# Substitutions in a minibinder against Aspergillus oryzae FK506-binding protein 1

A tryptophan sits among tyrosines, phenylalanines and aliphatic side chains in the binding site of FK506-binding protein 1 from Aspergillus oryzae. Loops bearing lysine and arginine border this hydrophobic pocket. All structures and binding outcomes here are computed, not measured, and may be mistaken.

Target sequence: MGVERKIITRGSGPSPASGDKVSIHYTGWIYDPKKANKGFQGKQFDSSRSPGRGPLVVNIGQGKVIKGWDEGVMQMSLGEKSTLTITPDYGYGDKAAGKIPANSTLIFEVELLKIN

Starting binder, 93 residues: MSEEEILEELKELVREFVDDFLGRPQPISEKFYDRIKEYEEYVDEKAETPEEAFEVFKKLVKYIKEKLPEMYENFKKHIEEAKKKMEELLKKL

Modelled complex:
């Protein structure tokens, strides 16, 4: 299944192509099936909005981010805010990453701020 | 705060820094992951003073800057905030 995108706020511009430089604000949570009333948002593990942080700047579609981002962000339009629900095989797989347990489904709220 | 309390706070700050860095949506190879964890483990298990823990943190930052420069640039503000918090703790000595 991989990545499922749900639009929160529609964008009004183009979508990024593979290789484009994108600027993204995001927050990530571990998926928690018991939190349906909170969009399944479990423990927060990362946010670009935290103090001392800023948008992630990366070339998309190039394997420089987890697979769910490469596929999900290229579907977004400029200015869009969306939820990406990412299965482990499109995330970190069977290995832990910092506070993220192995085999975690991830929920990201992502906002596409800039293309190039 | 006692020196021992300050050391434990610095260990926690290093641990949180490493967790934040490794949990970013930008994966790194196992080689770099393992090396970064070695810095964290040294602080947790071997650092005996707050000054030593901070020196090891600075070596970790230098390693990231040299080996993972793109990720360093994306994380630069967080690195500076973590360094500032540790420096403020050291002033309590």
């Amino acid at each position: 299944m991989g990545v499922e995108r749900k639009i929160i706020t529609r964008g009004s511009g183009p979508s990024p192509a593979s290789g484009d430089k994108v600027s993204i604000h995001y927050t990530g949570w571990i998926y928690d099936p018991k939190k349906a009333n909170k969009g399944f948002q479990g423990k927060q593990f990362d946010s670009s909005r935290s103090p001392g942080r800023g948008p992630l700047v990366v070339n998309i579609g190039q394997g420089k981010v987890i697979k769910g981002w490469d596929e999900g962000v290229m579907q977004m339009s400029l200015g869009e805010k969306s939820t990406l629900t990412i299965t482990p095989d499109y995330g970190y797989g069977d290995k832990a990453a910092g506070k993220i347990p192995a085999n975690s489904t991830l929920i990201f709220e992502v906002e596409l701020l800039k293309i190039n | 705060m006692s020196e021992e309390e300050i050391l434990e706070e610095l260990k926690e700050l290093v641990r949180e820094f490493v967790d934040d860095f490794l949990g970013r949506p930008q994966p790194i190879s196992e080689k770099f992951y393992d090396r970064i964890k070695e810095y964290e483990e040294y602080v947790d298990e071997k650092a005996e003073t707050p000054e030593e823990a901070f020196e090891v943190f600075k070596k970790l930052v230098k390693y990231i800057k040299e080996k993972l420069p793109e990720m360093y640039e994306n994380f630069k503000k967080h690195i500076e905030e973590a360094k500032k918090k540790m420096e403020e703790l050291l002033k309590k000595l």

Each design modifies the reference, the best binder so far. Substitutions are always in the binder.

## D20A + P27R + Y33S

Loop residue P27 rests against target V65, I66 and Y92. Y33, in helix 2, contacts target A97 and hydrogen-bonds to the G98 backbone, while D20, in helix 1, has no stable partner. With these substitutions, the starting binder is predicted to be outperformed, and the design becomes the reference.

R27 retains target V65 and I66 and adds packing and a backbone hydrogen bond with K64. Neither A20 nor S33 steadily engages the target. The new bond may help, but no substitution is tested alone.

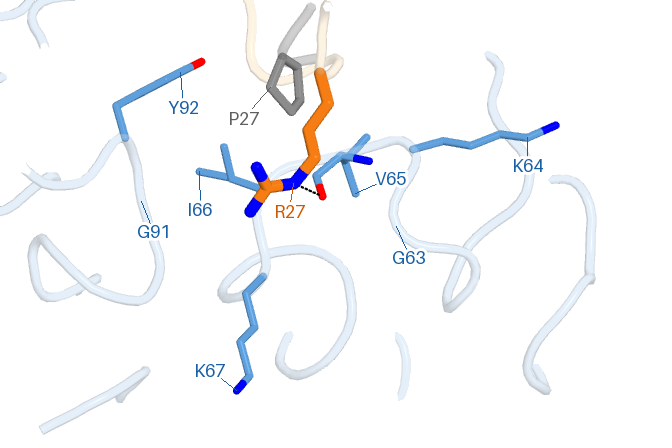
P27R beside target K64, V65, I66 and Y92, with the old side chain gray, the new one orange and target residues blue. The close-ups each come from a single predicted structure, whose polar contacts are dashed; the text counts only contacts that most of the models share.

## F17V + P25R

Loop residue P25 nestles against target Y26, L56 and W69, its backbone bonded to that of I66. F17, in helix 1, makes no lasting target contact. Against the reference, this variant loses heavily on predicted affinity and is discarded.

No reliable pose emerges. A long, charged arginine probably suits the hydrophobic pocket poorly, although F17V may also disturb the binder's fold.

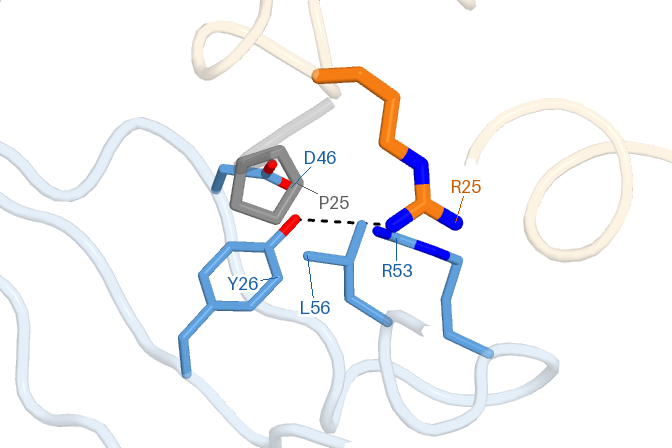
P25R near target Y26, D46, R53 and L56, with the old binder overlaid on the new pose.

## R24S

Loop residue R24 hydrogen-bonds through its backbone to target Y92 but lies near the like-charged target R53. The predicted annotation for R24S is affinity-enhancing, and it is carried forward.

S24 preserves the bond, so the gain plausibly comes from relieving charge repulsion.

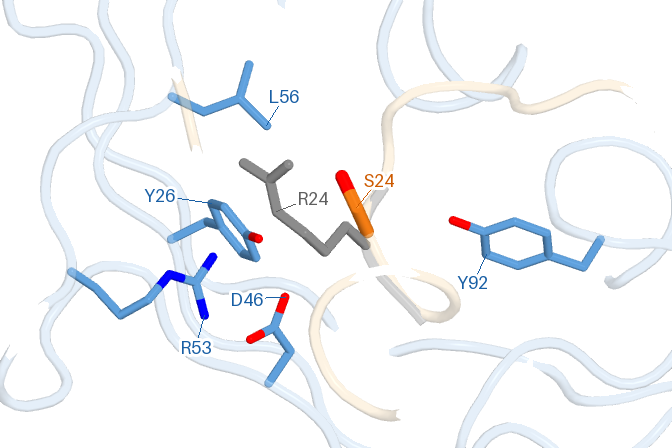
R24S with target D46, R53 and Y92.

## E30K

E30, in helix 2, forms a salt bridge with target K95. If E30K is made, the reference is expected to be matched as a binder, so it stays.

K30 only grazes target K95. The bridge apparently contributes little, as is common for exposed ion pairs.

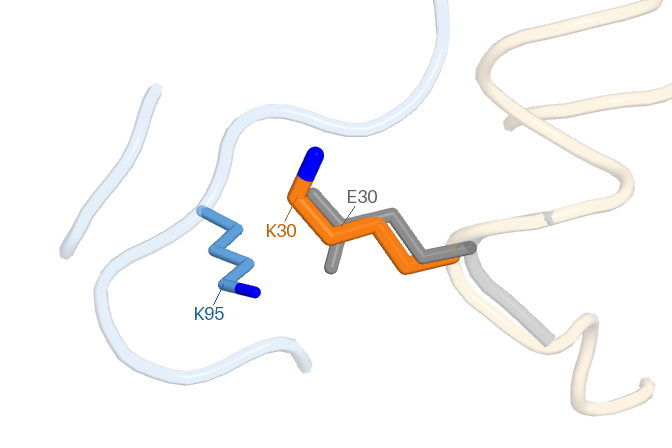
E30K with target K95.

## Q26M + H78Y

Loop residue Q26 lies against target L56. H78, in helix 4, contacts target R53 and shares a backbone hydrogen bond with G52. The variant wins on computed affinity and replaces the reference.

M26 still meets target L56, while Y78 keeps the histidine's contacts and adds packing against target G52. Methionine may suit the nonpolar leucine better, and tyrosine may cover more of the loop, but their contributions are not separated.

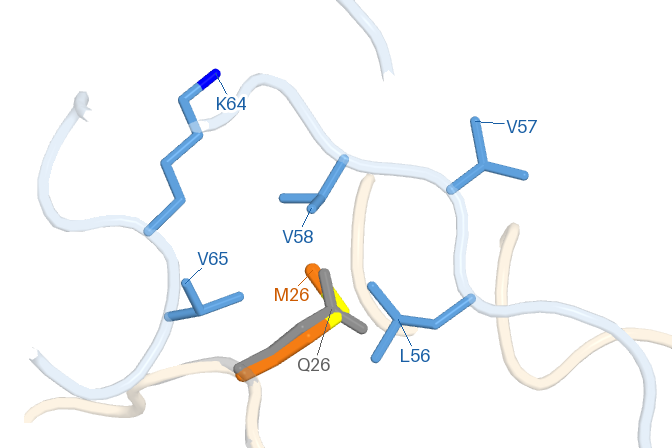
Q26M with target L56, V57 and V58.

## D19Q + L22Y

In helix 1, D19 contacts target G98 and K99, and L22 skims Y92, A97 and G98. The pair is predicted to be affinity-reducing and is not kept.

Y22 settles against target A97 and G98, and Q19 retains only K99. Despite new hydrogen bonds elsewhere, binder P25 loses target L56 and F108, and binder R27 loses I66. Extra bulk at the rim may unseat the central loop, and removing a negative charge near K99 could also cost.

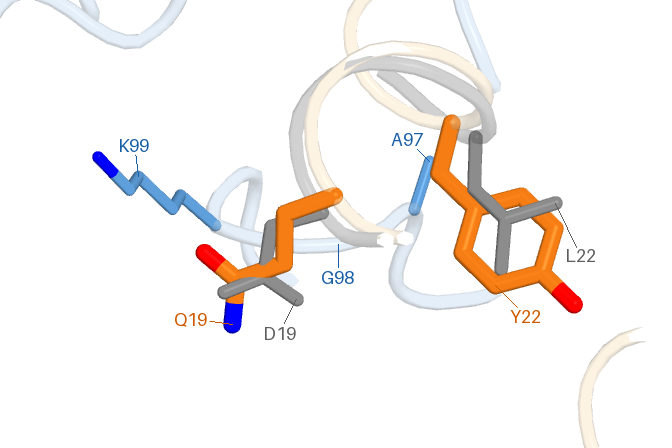
L22Y and D19Q with target A97, G98 and K99.

## A20D + R27S

A20 only brushes target D46 and R53, whereas R27 lies along K64, V65 and I66, bonded to the K64 backbone. With both substitutions, modelled binding matches the reference, which is retained.

D20 forms a salt bridge with target K99. S27 gives up the arginine's contacts, but binder I28 now meets the same three residues, which may compensate.

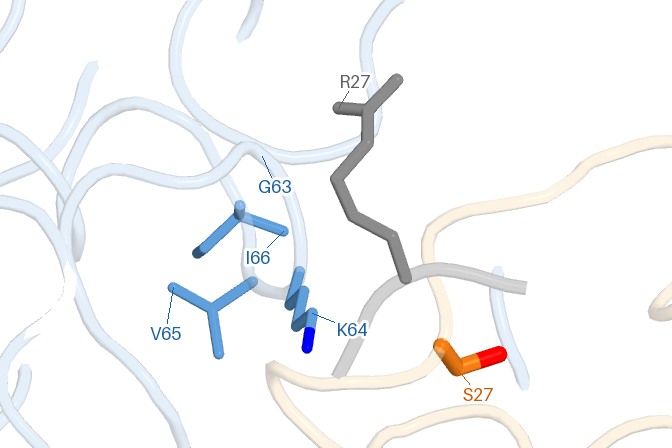
R27S with target K64, V65 and I66.

## G23Q + N74L

G23, ending helix 1, hydrogen-bonds through its backbone to target Y92. N74, in helix 4, contacts target L56 and bonds to the V57 backbone. Against the reference, the variant loses on predicted affinity and is dropped.

Q23 keeps its bond and adds contacts with target F45, G98, K99 and I100. L74 retains L56 but lacks the V57 bond, and binder P25 loses target F108. These losses may outweigh the added contacts, or position 23 may need glycine's backbone freedom.

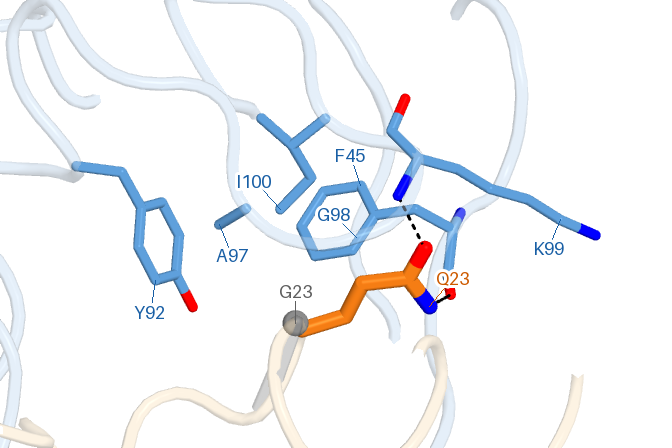
G23Q with target F45, Y92, G98, K99 and I100.

## D19Y + R27H

D19 touches target G98 and K99, and R27 spans target K64 to I66. The computed annotation is affinity-neutral, leaving the reference unchanged.

Y19 keeps both partners. H27 loses target I66 but retains K64, V65 and the backbone bond. The largely conserved contacts probably explain the tie.

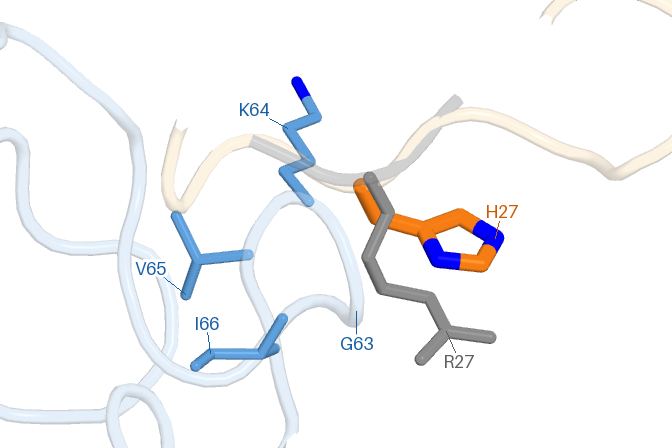
R27H with target K64, V65 and I66.

## F21I + V61A

Neither F21, in helix 1, nor V61, in helix 3, steadily touches the target. If both are replaced, the reference is predicted to be outperformed, so both substitutions are adopted.

I21 and A61 also lack stable target partners, so contacts do not explain the gain. Altered packing within the binder is one possibility.

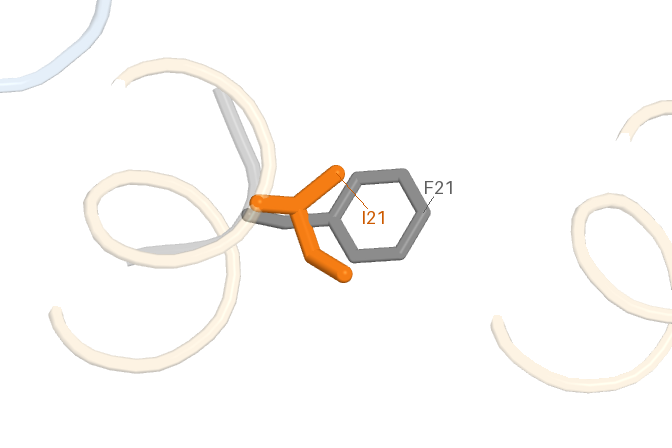
F21I, with no target residue near enough to draw.

## E30K + K37A + K92E

E30 pairs with target K95, and K37, also in helix 2, grazes target A96. K92, in helix 4, has no persistent partner. The variant loses to the reference on modelled affinity and is set aside.

None of the new residues steadily contacts the target. Binder P25 loses target F108, and binder E70 its packing against K64. Because E30K alone is neutral on an earlier reference, the cost may lie with the other substitutions or the combination.

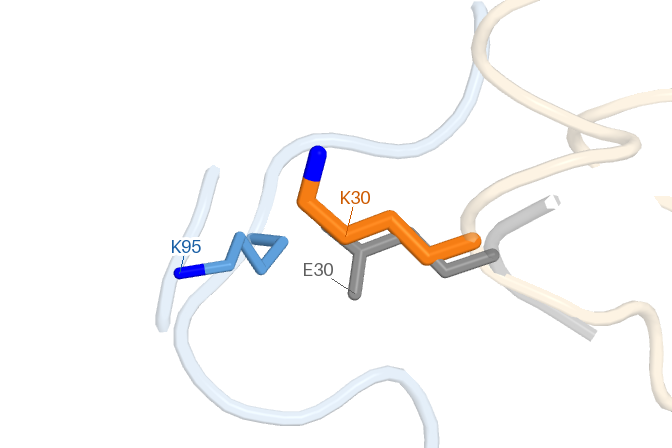
E30K with target K95.

## K58E + K59E

Both lysines lie in helix 3, without stable target contacts. Their reversal in charge is predicted to be affinity-neutral, and the reference stands.

The glutamates find no partner either, suggesting that charge here matters little.

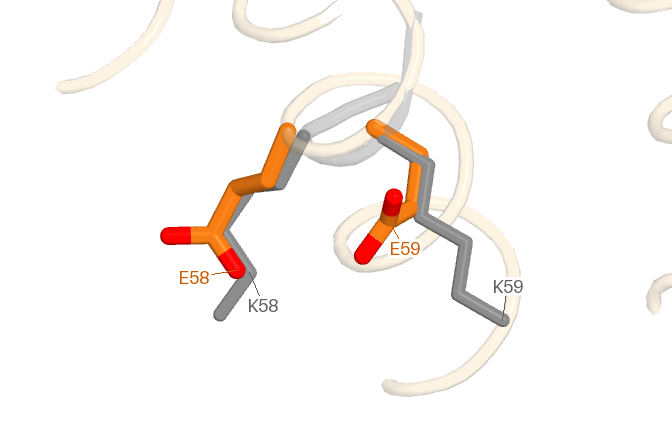
K58E and K59E, with no target residue near enough to draw.

## P25L + N74L

P25 contacts target Y26, L56, W69 and F108 and bonds to the I66 backbone, while N74 engages target L56 and V57. If both become leucine, the reference is expected to be by far the better binder, so it is kept.

The design cannot be placed with confidence. Hydrophobicity alone seems not to replace proline's compact, rigid ring, although N74L may share the blame.

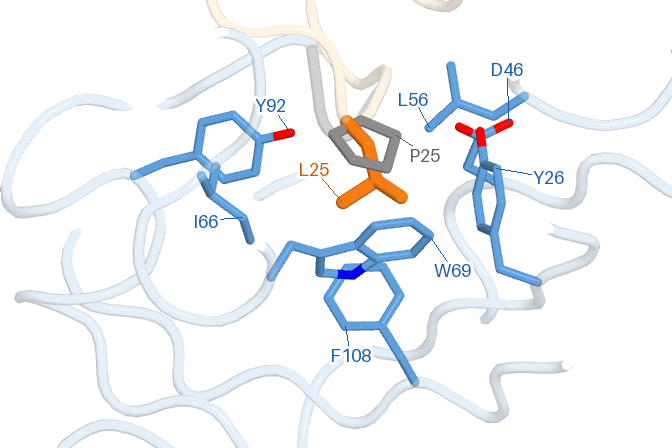
P25L with target Y26, L56, I66, W69 and F108.

## A20D + E70L

A20 lightly touches target R53. E70, in helix 4, lies against target K64 and forms a salt bridge with it. The variant ties with the reference on predicted affinity and is not adopted.

L70 keeps the packing without the bridge, D20 skims target F45 and K99, and binder E16 gains a salt bridge with K99. One ion pair may offset the other, or both may be weak.

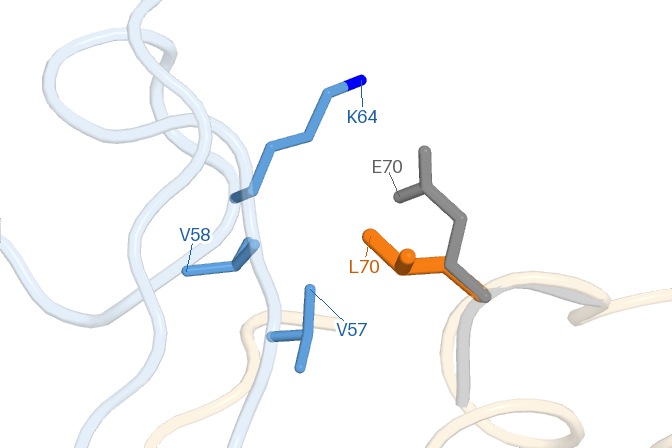
E70L with target V57, V58 and K64.

## D20A + F21I + R24S + Q26M + P27R + Y33S + V61A + H78Y

The best design overall carries these substitutions. It is predicted to bind far better than the starting binder, with a confidently modelled interface.

Final sequence: MSEEEILEELKELVREFVDAILGSPMRISEKFSDRIKEYEEYVDEKAETPEEAFEVFKKLAKYIKEKLPEMYENFKKYIEEAKKKMEELLKKL

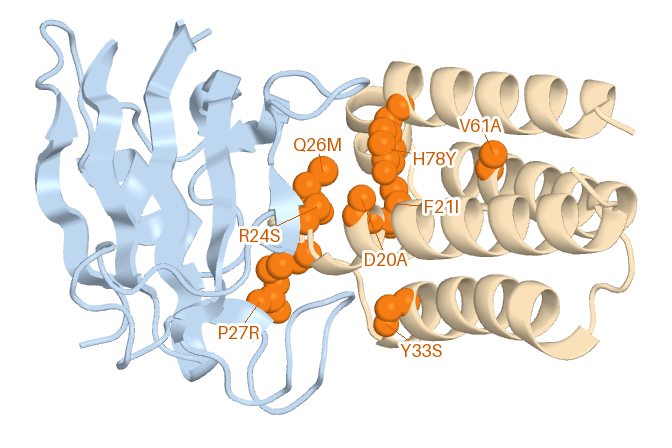
The final complex, with the target pale blue, the binder pale orange and side chains that differ from the start as orange spheres.

The predictions favor a proline at binder position 25, seated against target Y26, L56, W69 and F108. Backbone hydrogen bonds hold this segment, from binder G23 and S24 to target Y92, P25 to target I66, and R27 to target K64. Position 24 does better with small, neutral serine than with arginine beside target R53. M26 against target L56 and Y78 against target R53 are favored together, as are the smaller I21 and A61 outside the interface.

Binder positions 27 and 70 tolerate the alternatives tried, and individual salt bridges at the rim appear dispensable. The predictions argue most strongly against replacing P25. More tentatively, since these substitutions come in pairs, they disfavor added bulk at positions 22 and 23 and losing the polar N74 side chain that bonds to the target V57 backbone.